Q: The target is a bacterial cysteinyl-tRNA ligase anticodon binding domain-containing protein.

Target sequence: MGQVLGLLPADYAELEEKGGGDLDALMQILIDIRNKLRKEKQFALADEIRDRLKQAGIELKDTPQGTEWKLV

Starting antibody Fv, numbered sequentially along each chain: VH: QVQLQQWGAGLLKPSETLSLTCGVYGESLSGSSFSWVRQPPGKRLEWIGEIHDSGNTIYHPSLKSRVTISLDMSKNQFSLNLTSVTAADTAVYFCARLHYIIDDHLGPWGQGTLVTVSS VL: DIQMTQSPSFVSASVGDRVTITCRASQGISKYLAWYQQKPGKAPKLVIYAASNLQSGVPSRFSGSGSGTEFTLTISSLQPEDFATYYCQHYTKIPSFGQGTKLEIK

The predicted pose of the binder on its target:
């Protein structure tokens, strides 16, 4: 088993540690803005935020308790 | 699962104030907007306005001068006051909820209250 | 103010028929349109949201299409419980409803 194109588990752990706090804060800002846009019925802009985040490898999940996110 | 039940007086004289209350049961009010919609007999539904969980309100411009929607978080209730009623305000009044985080549209709805303004 | 106009105002149809109801917005609303079913004495029930998305628990014989200013609701094979009044509604800015389409048993 060779490392052809892989990200090692250690590489994932390092990225997660280095960016986790900063990324969490940035994502909370984006989620808050998106929720405000939805509340104000500006759905096209809210959908654009979701679409651009997905293009950047971030998936949103809207739940009754709030919007969650994960790297994909 | 969220349930809405509504109450208030259904028979009014002209110039009185319509006052309806809607109780919200089963979930947190966070992330929600609460709306009033009315339907005159045999006619289309008319959106009256809404109140957000923050307390901010939006009213239909044609009713803005007469309508007040209030939210009581401690009782999980929101209310409609419509002043200076006339026969044109005769309708079935519905409360409804929008969870603006997960939904684009109204639901669930209250059971409806017929309000009749005597001529 | 965005006006919503439905056609036809009523449809007389039999169980098993295919029915199409249309809705026109006076200004573009993209896909931000819902379809509601209402039976006498009851609150409206959501059928379709965002022009084409079927609400959970609604039978797959219901479908919606359209974008911009022209929208349709289709019921592919009518069932007895489908006889009701149907409303379109845009939900941008100040929401408004169409005048309704009453679907009656022939």

A: All structures and binding effects here are computed estimates, and none has been tested experimentally.

Q: Heavy-chain Y100Q would impair recognition of the target. True?

A: True, predicted recognition is impaired. Tyr100 in CDR-H3 hydrogen-bonds to target Arg38 through the backbone, and both hydrogen-bonds to and rests against target Lys39. The glutamine mutant cannot be placed reliably, perhaps because it lacks a ring to support that lysine.

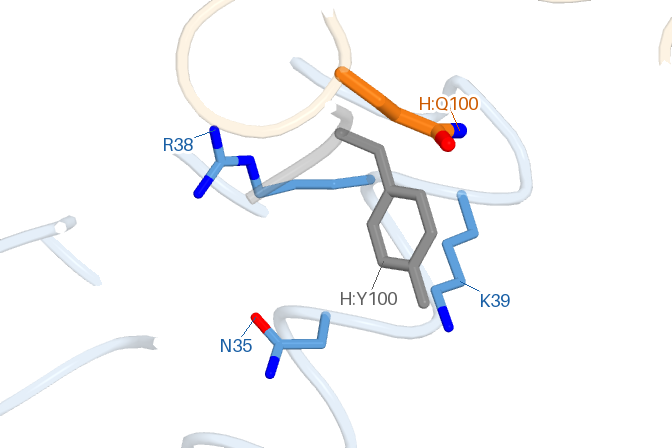
Heavy-chain Y100Q, with the old side chain gray, the new one orange, and target Asn35, Arg38 and Lys39 blue. Only one of the repeated predictions is pictured each time, with dashes for its possible hydrogen bonds; the text follows the consensus of the predictions, so the two can differ.

Q: With heavy-chain E50I, would the binder hold the target more firmly?

A: No, less firmly, by prediction. Glu50 in CDR-H2 forms a salt bridge with target Lys41. Isoleucine cannot pair with that charge, which may explain why the mutant's binding position is uncertain.

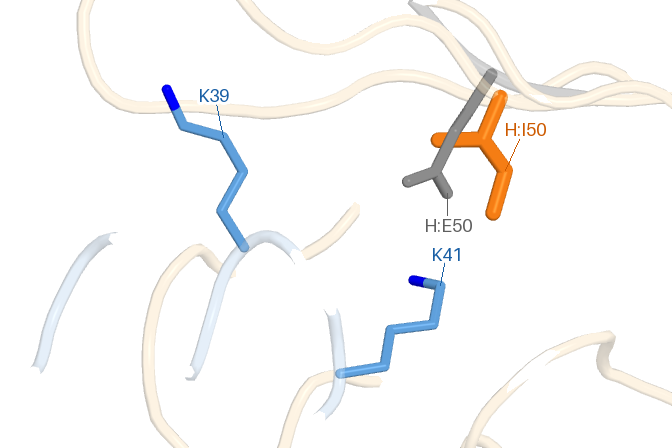
Heavy-chain E50I, overlaid on the earlier pose, near target Lys39 and Lys41.

Q: Does heavy-chain Y100D gain or lose affinity compared with the current lead?

A: It loses predicted affinity, and no dependable complex emerges. An acid might seem suited to target Arg38 and Lys39, but charge apparently cannot replace tyrosine's broad contact surface.

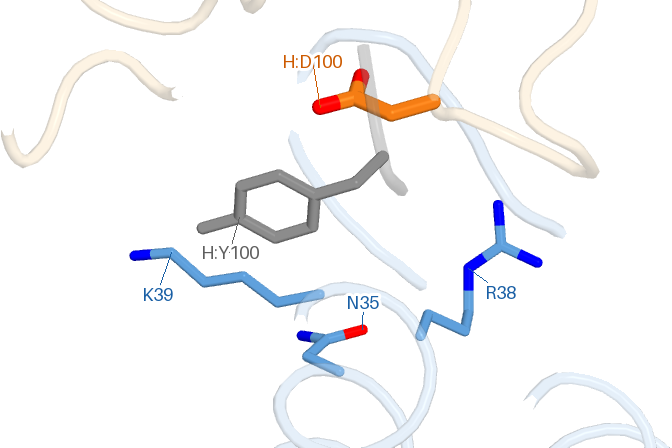
Heavy-chain Y100D beside target Asn35, Arg38 and Lys39.

Q: If we introduce heavy-chain G31F, should we expect improvement?

A: Yes, improvement is expected. Gly31 in CDR-H1 has no stable target contact, whereas phenylalanine lies against target Gln65 and Gly66. Glycine leaves the target's backbone accessible, plausibly suiting a flat ring. Heavy-chain Ile101 also gains contacts with target Asn35 and Asp62. This mutant becomes the current lead.

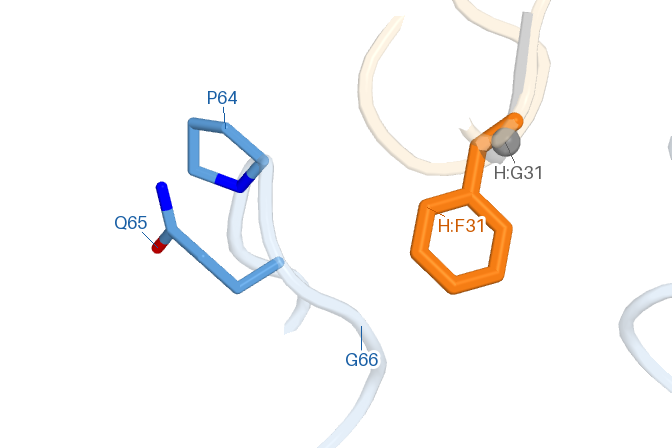
Heavy-chain G31F beside target Pro64, Gln65 and Gly66.

Q: Light-chain Y91K would impair recognition. True?

A: True, predicted recognition suffers greatly. Tyr91 in CDR-L3 sits against target Phe43, and the lysine mutant has no clear binding position. It probably loses aromatic packing while bringing positive charge near target Lys41.

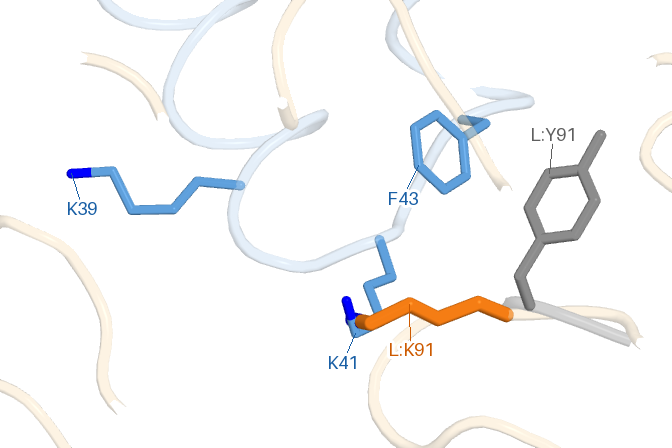
Light-chain Y91K, overlaid on the earlier pose, near target Lys39, Lys41 and Phe43.

Q: Would heavy-chain D53R give a firmer hold?

A: No, the modelled hold is far weaker. Asp53 in CDR-H2 only grazes target Lys39, so little direct contact is at stake. The mutant's placement is unreliable, and repulsion between arginine and that lysine is a plausible cause.

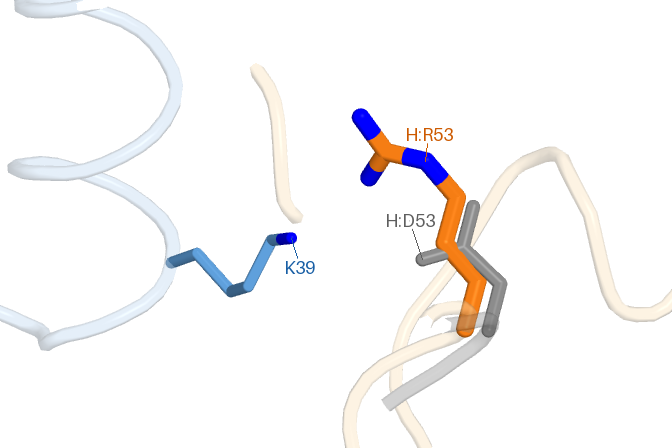
Heavy-chain D53R, overlaid on the earlier pose, near target Lys39.

Q: Does light-chain Y32G gain or lose affinity?

A: Neither; predicted affinity is roughly conserved. Tyr32 in CDR-L1 touches target Phe43 and Ala44, and hydrogen-bonds to target Asp47 and the Phe43 backbone. Glycine keeps none of these contacts, suggesting that they add little net benefit. The current lead retains tyrosine.

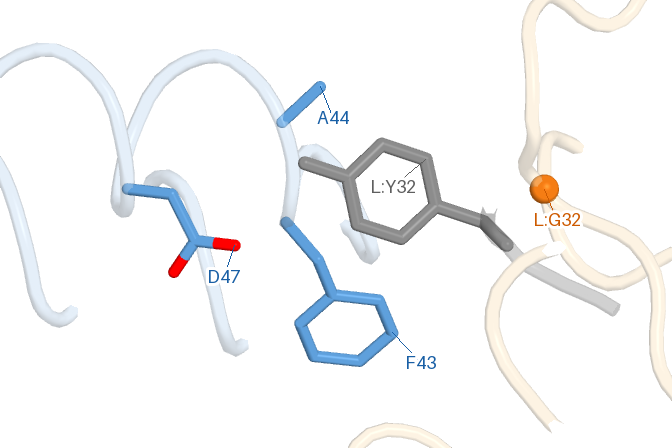
Light-chain Y32G beside target Phe43, Ala44 and Asp47.

Q: Should we expect heavy-chain S33G to improve the binder?

A: No, expect a steep decline. Ser33 in CDR-H1 makes no persistent target contact, yet the glycine mutant yields no trustworthy complex. The contacts do not explain this, though glycine may loosen the loop.

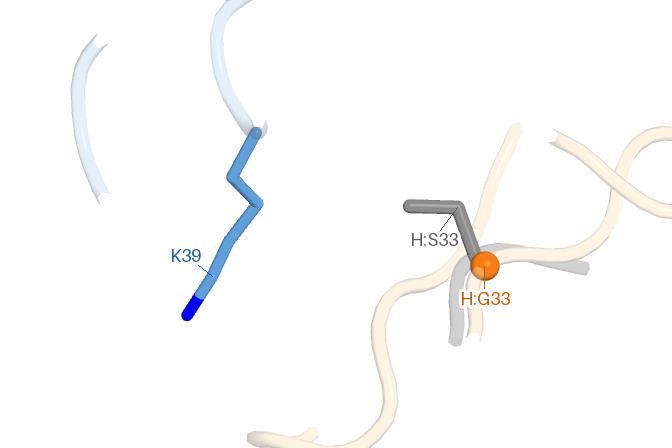
Heavy-chain S33G, overlaid on the earlier pose, near target Lys39.

Q: Heavy-chain E50K with light-chain P95Y would impair recognition. True?

A: True, and severely, according to the prediction. Both original residues meet target Lys41, Glu50 through its salt bridge and Pro95 in CDR-L3 through packing. The mutant's geometry is uncertain. Charge reversal could repel Lys41 and tyrosine could crowd it, but their effects cannot be separated.

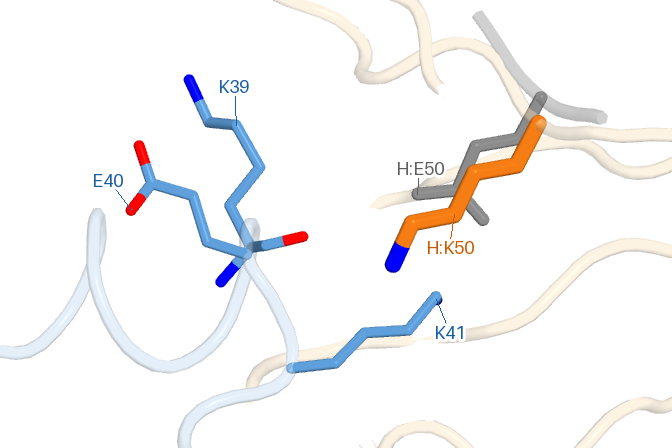
Heavy-chain E50K, overlaid on the earlier pose, near target Lys39, Glu40 and Lys41.

Q: Would the binder hold on more firmly with heavy-chain Y100H?

A: No, it is predicted to hold far less firmly. Tyr100 makes its backbone hydrogen bond to target Arg38 and leans on target Lys39; with histidine, no convincing arrangement appears. A smaller, more polar ring seems an inadequate substitute.

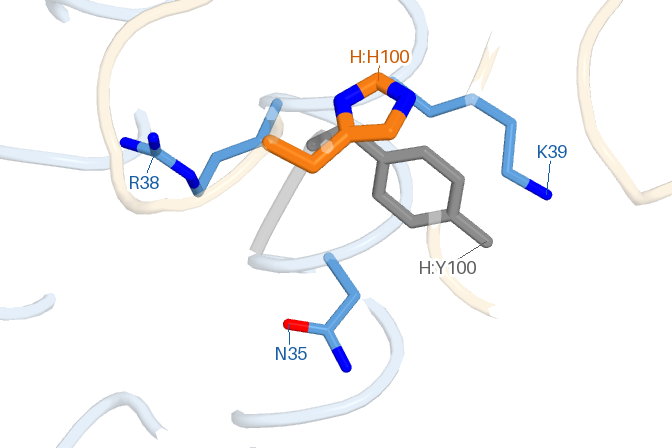
Heavy-chain Y100H, overlaid on the earlier pose, near target Asn35, Arg38 and Lys39.

Q: Does combining heavy-chain H52D and D103S gain or lose affinity?

A: It gains substantially in predicted affinity. Asp52 in CDR-H2 contacts target Lys39 as histidine does, and Ser103 in CDR-H3 preserves the backbone hydrogen bond to target Arg38. Heavy-chain Leu98 and light-chain Tyr91 newly touch target Lys41. An acid may complement Lys39 better, while a backbone bond need not depend on aspartate, but neither edit can be credited alone. Both enter the current lead.

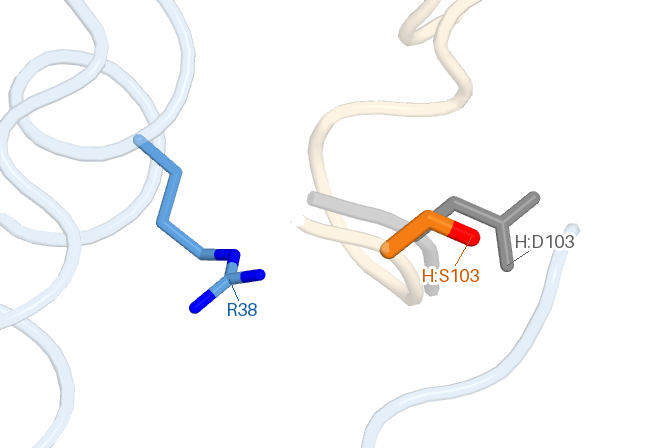
Heavy-chain D103S beside target Arg38.

Q: If we introduce light-chain Y32F, should the binder improve?

A: No, expect no meaningful change. Phenylalanine still lies against target Phe43 and Ala44 but, lacking the hydroxyl, loses the hydrogen bond and packing with target Asp47. That interaction appears dispensable. The edit is not carried forward.

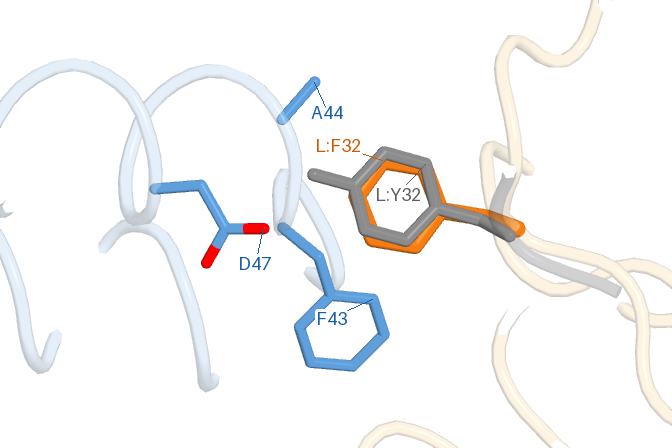
Light-chain Y32F beside target Phe43, Ala44 and Asp47.

Q: Heavy-chain S33W would impair recognition. True?

A: Not true; predicted recognition improves. Ser33 only brushes target Lys41, whereas tryptophan packs against target Lys39 and Lys41 and hydrogen-bonds to the Lys39 backbone. Its broad ring likely suits the lysines' hydrocarbon stems. Target Lys39 loses a salt bridge with heavy-chain Asp53 and a hydrogen bond with heavy-chain Ser54, both present just before this edit, but the trade appears worthwhile. Trp33 joins the current lead.

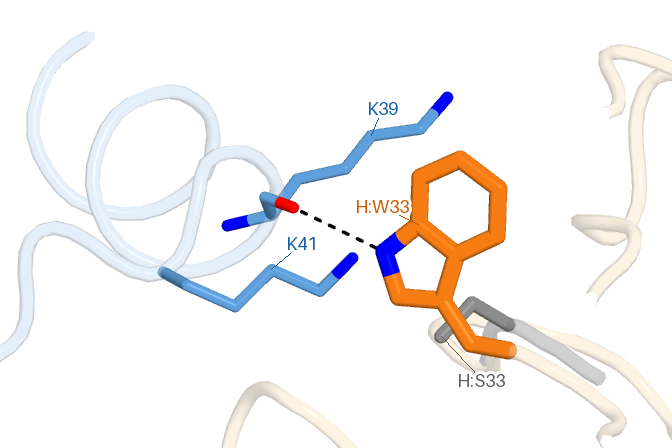
Heavy-chain S33W beside target Lys39 and Lys41.

Q: Would heavy-chain F31G together with D104I give a firmer hold?

A: No, the computed hold is much weaker. Returning to glycine removes the contacts with target Gln65 and Gly66, while Ile104 in CDR-H3 touches target Phe43 as aspartate does. Heavy-chain Asp53 regains its salt bridge with target Lys39, but heavy-chain Leu98 and Ile101 lose contact with target Lys41 and Asp62, respectively. Given its earlier benefit, losing Phe31 probably contributes, though D104I may too.

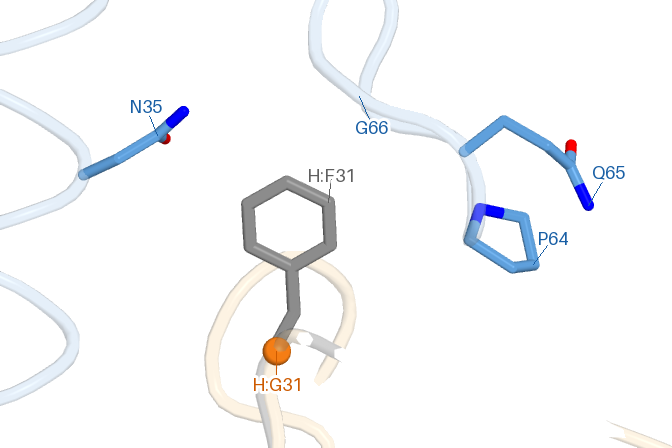
Heavy-chain F31G with target Asn35, Pro64, Gln65 and Gly66.

Q: Does heavy-chain I102T gain or lose affinity?

A: Neither; modelled affinity stays about the same. Ile102 in CDR-H3 spans target Asp62, Thr63 and Pro64. The smaller, more polar threonine keeps the latter two contacts, which apparently suffice. The current lead is unchanged.

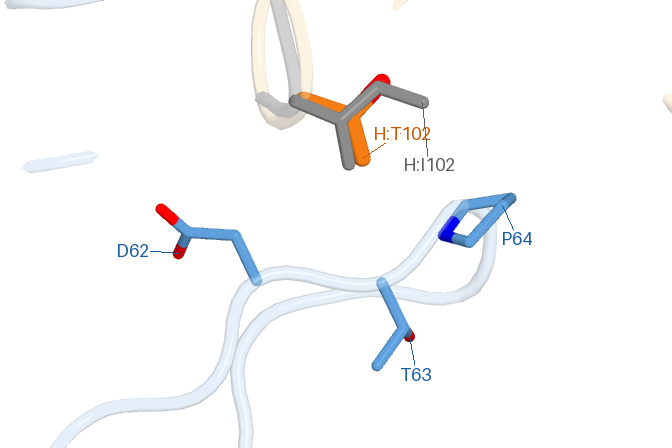
Heavy-chain I102T beside target Asp62, Thr63 and Pro64.

Q: Which design is best overall?

A: The one carrying heavy-chain G31F, S33W, H52D and D103S. It is predicted to bind far better than the starting design, with a confidently modelled interface.

Its sequence: VH: QVQLQQWGAGLLKPSETLSLTCGVYGESLSFSWFSWVRQPPGKRLEWIGEIDDSGNTIYHPSLKSRVTISLDMSKNQFSLNLTSVTAADTAVYFCARLHYIISDHLGPWGQGTLVTVSS VL: DIQMTQSPSFVSASVGDRVTITCRASQGISKYLAWYQQKPGKAPKLVIYAASNLQSGVPSRFSGSGSGTEFTLTISSLQPEDFATYYCQHYTKIPSFGQGTKLEIK

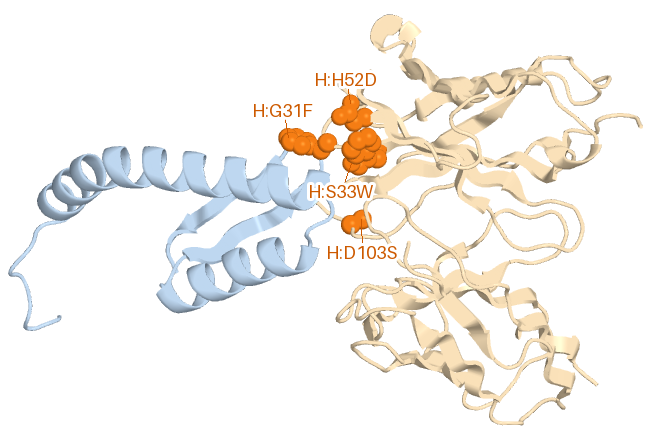
The final complex, with the target pale blue, the binder pale orange, and side chains that differ from the start as orange spheres.

Q: What does this target want from a binder?

A: The predictions favor surrounding target Arg38, Lys39 and Lys41 with acids and aromatic rings. Heavy-chain Glu50 and Asp52 form salt bridges with Lys41 and Lys39, respectively, while heavy-chain Trp33 and Tyr100 and light-chain Tyr91 pack around these lysines. CDR-H3 holds Arg38 through backbone hydrogen bonds. Beside this patch, the predictions favor a ring at heavy-chain position 31, against target Gln65 and Gly66.

They disfavor positive charge near the lysines, as at heavy-chain 53 or light-chain 91, along with removing the acid at heavy-chain 50, glycine at heavy-chain 33, and smaller polar replacements for heavy-chain Tyr100. Light-chain 32 and heavy-chain 102 appear more tolerant, even though both touch the target.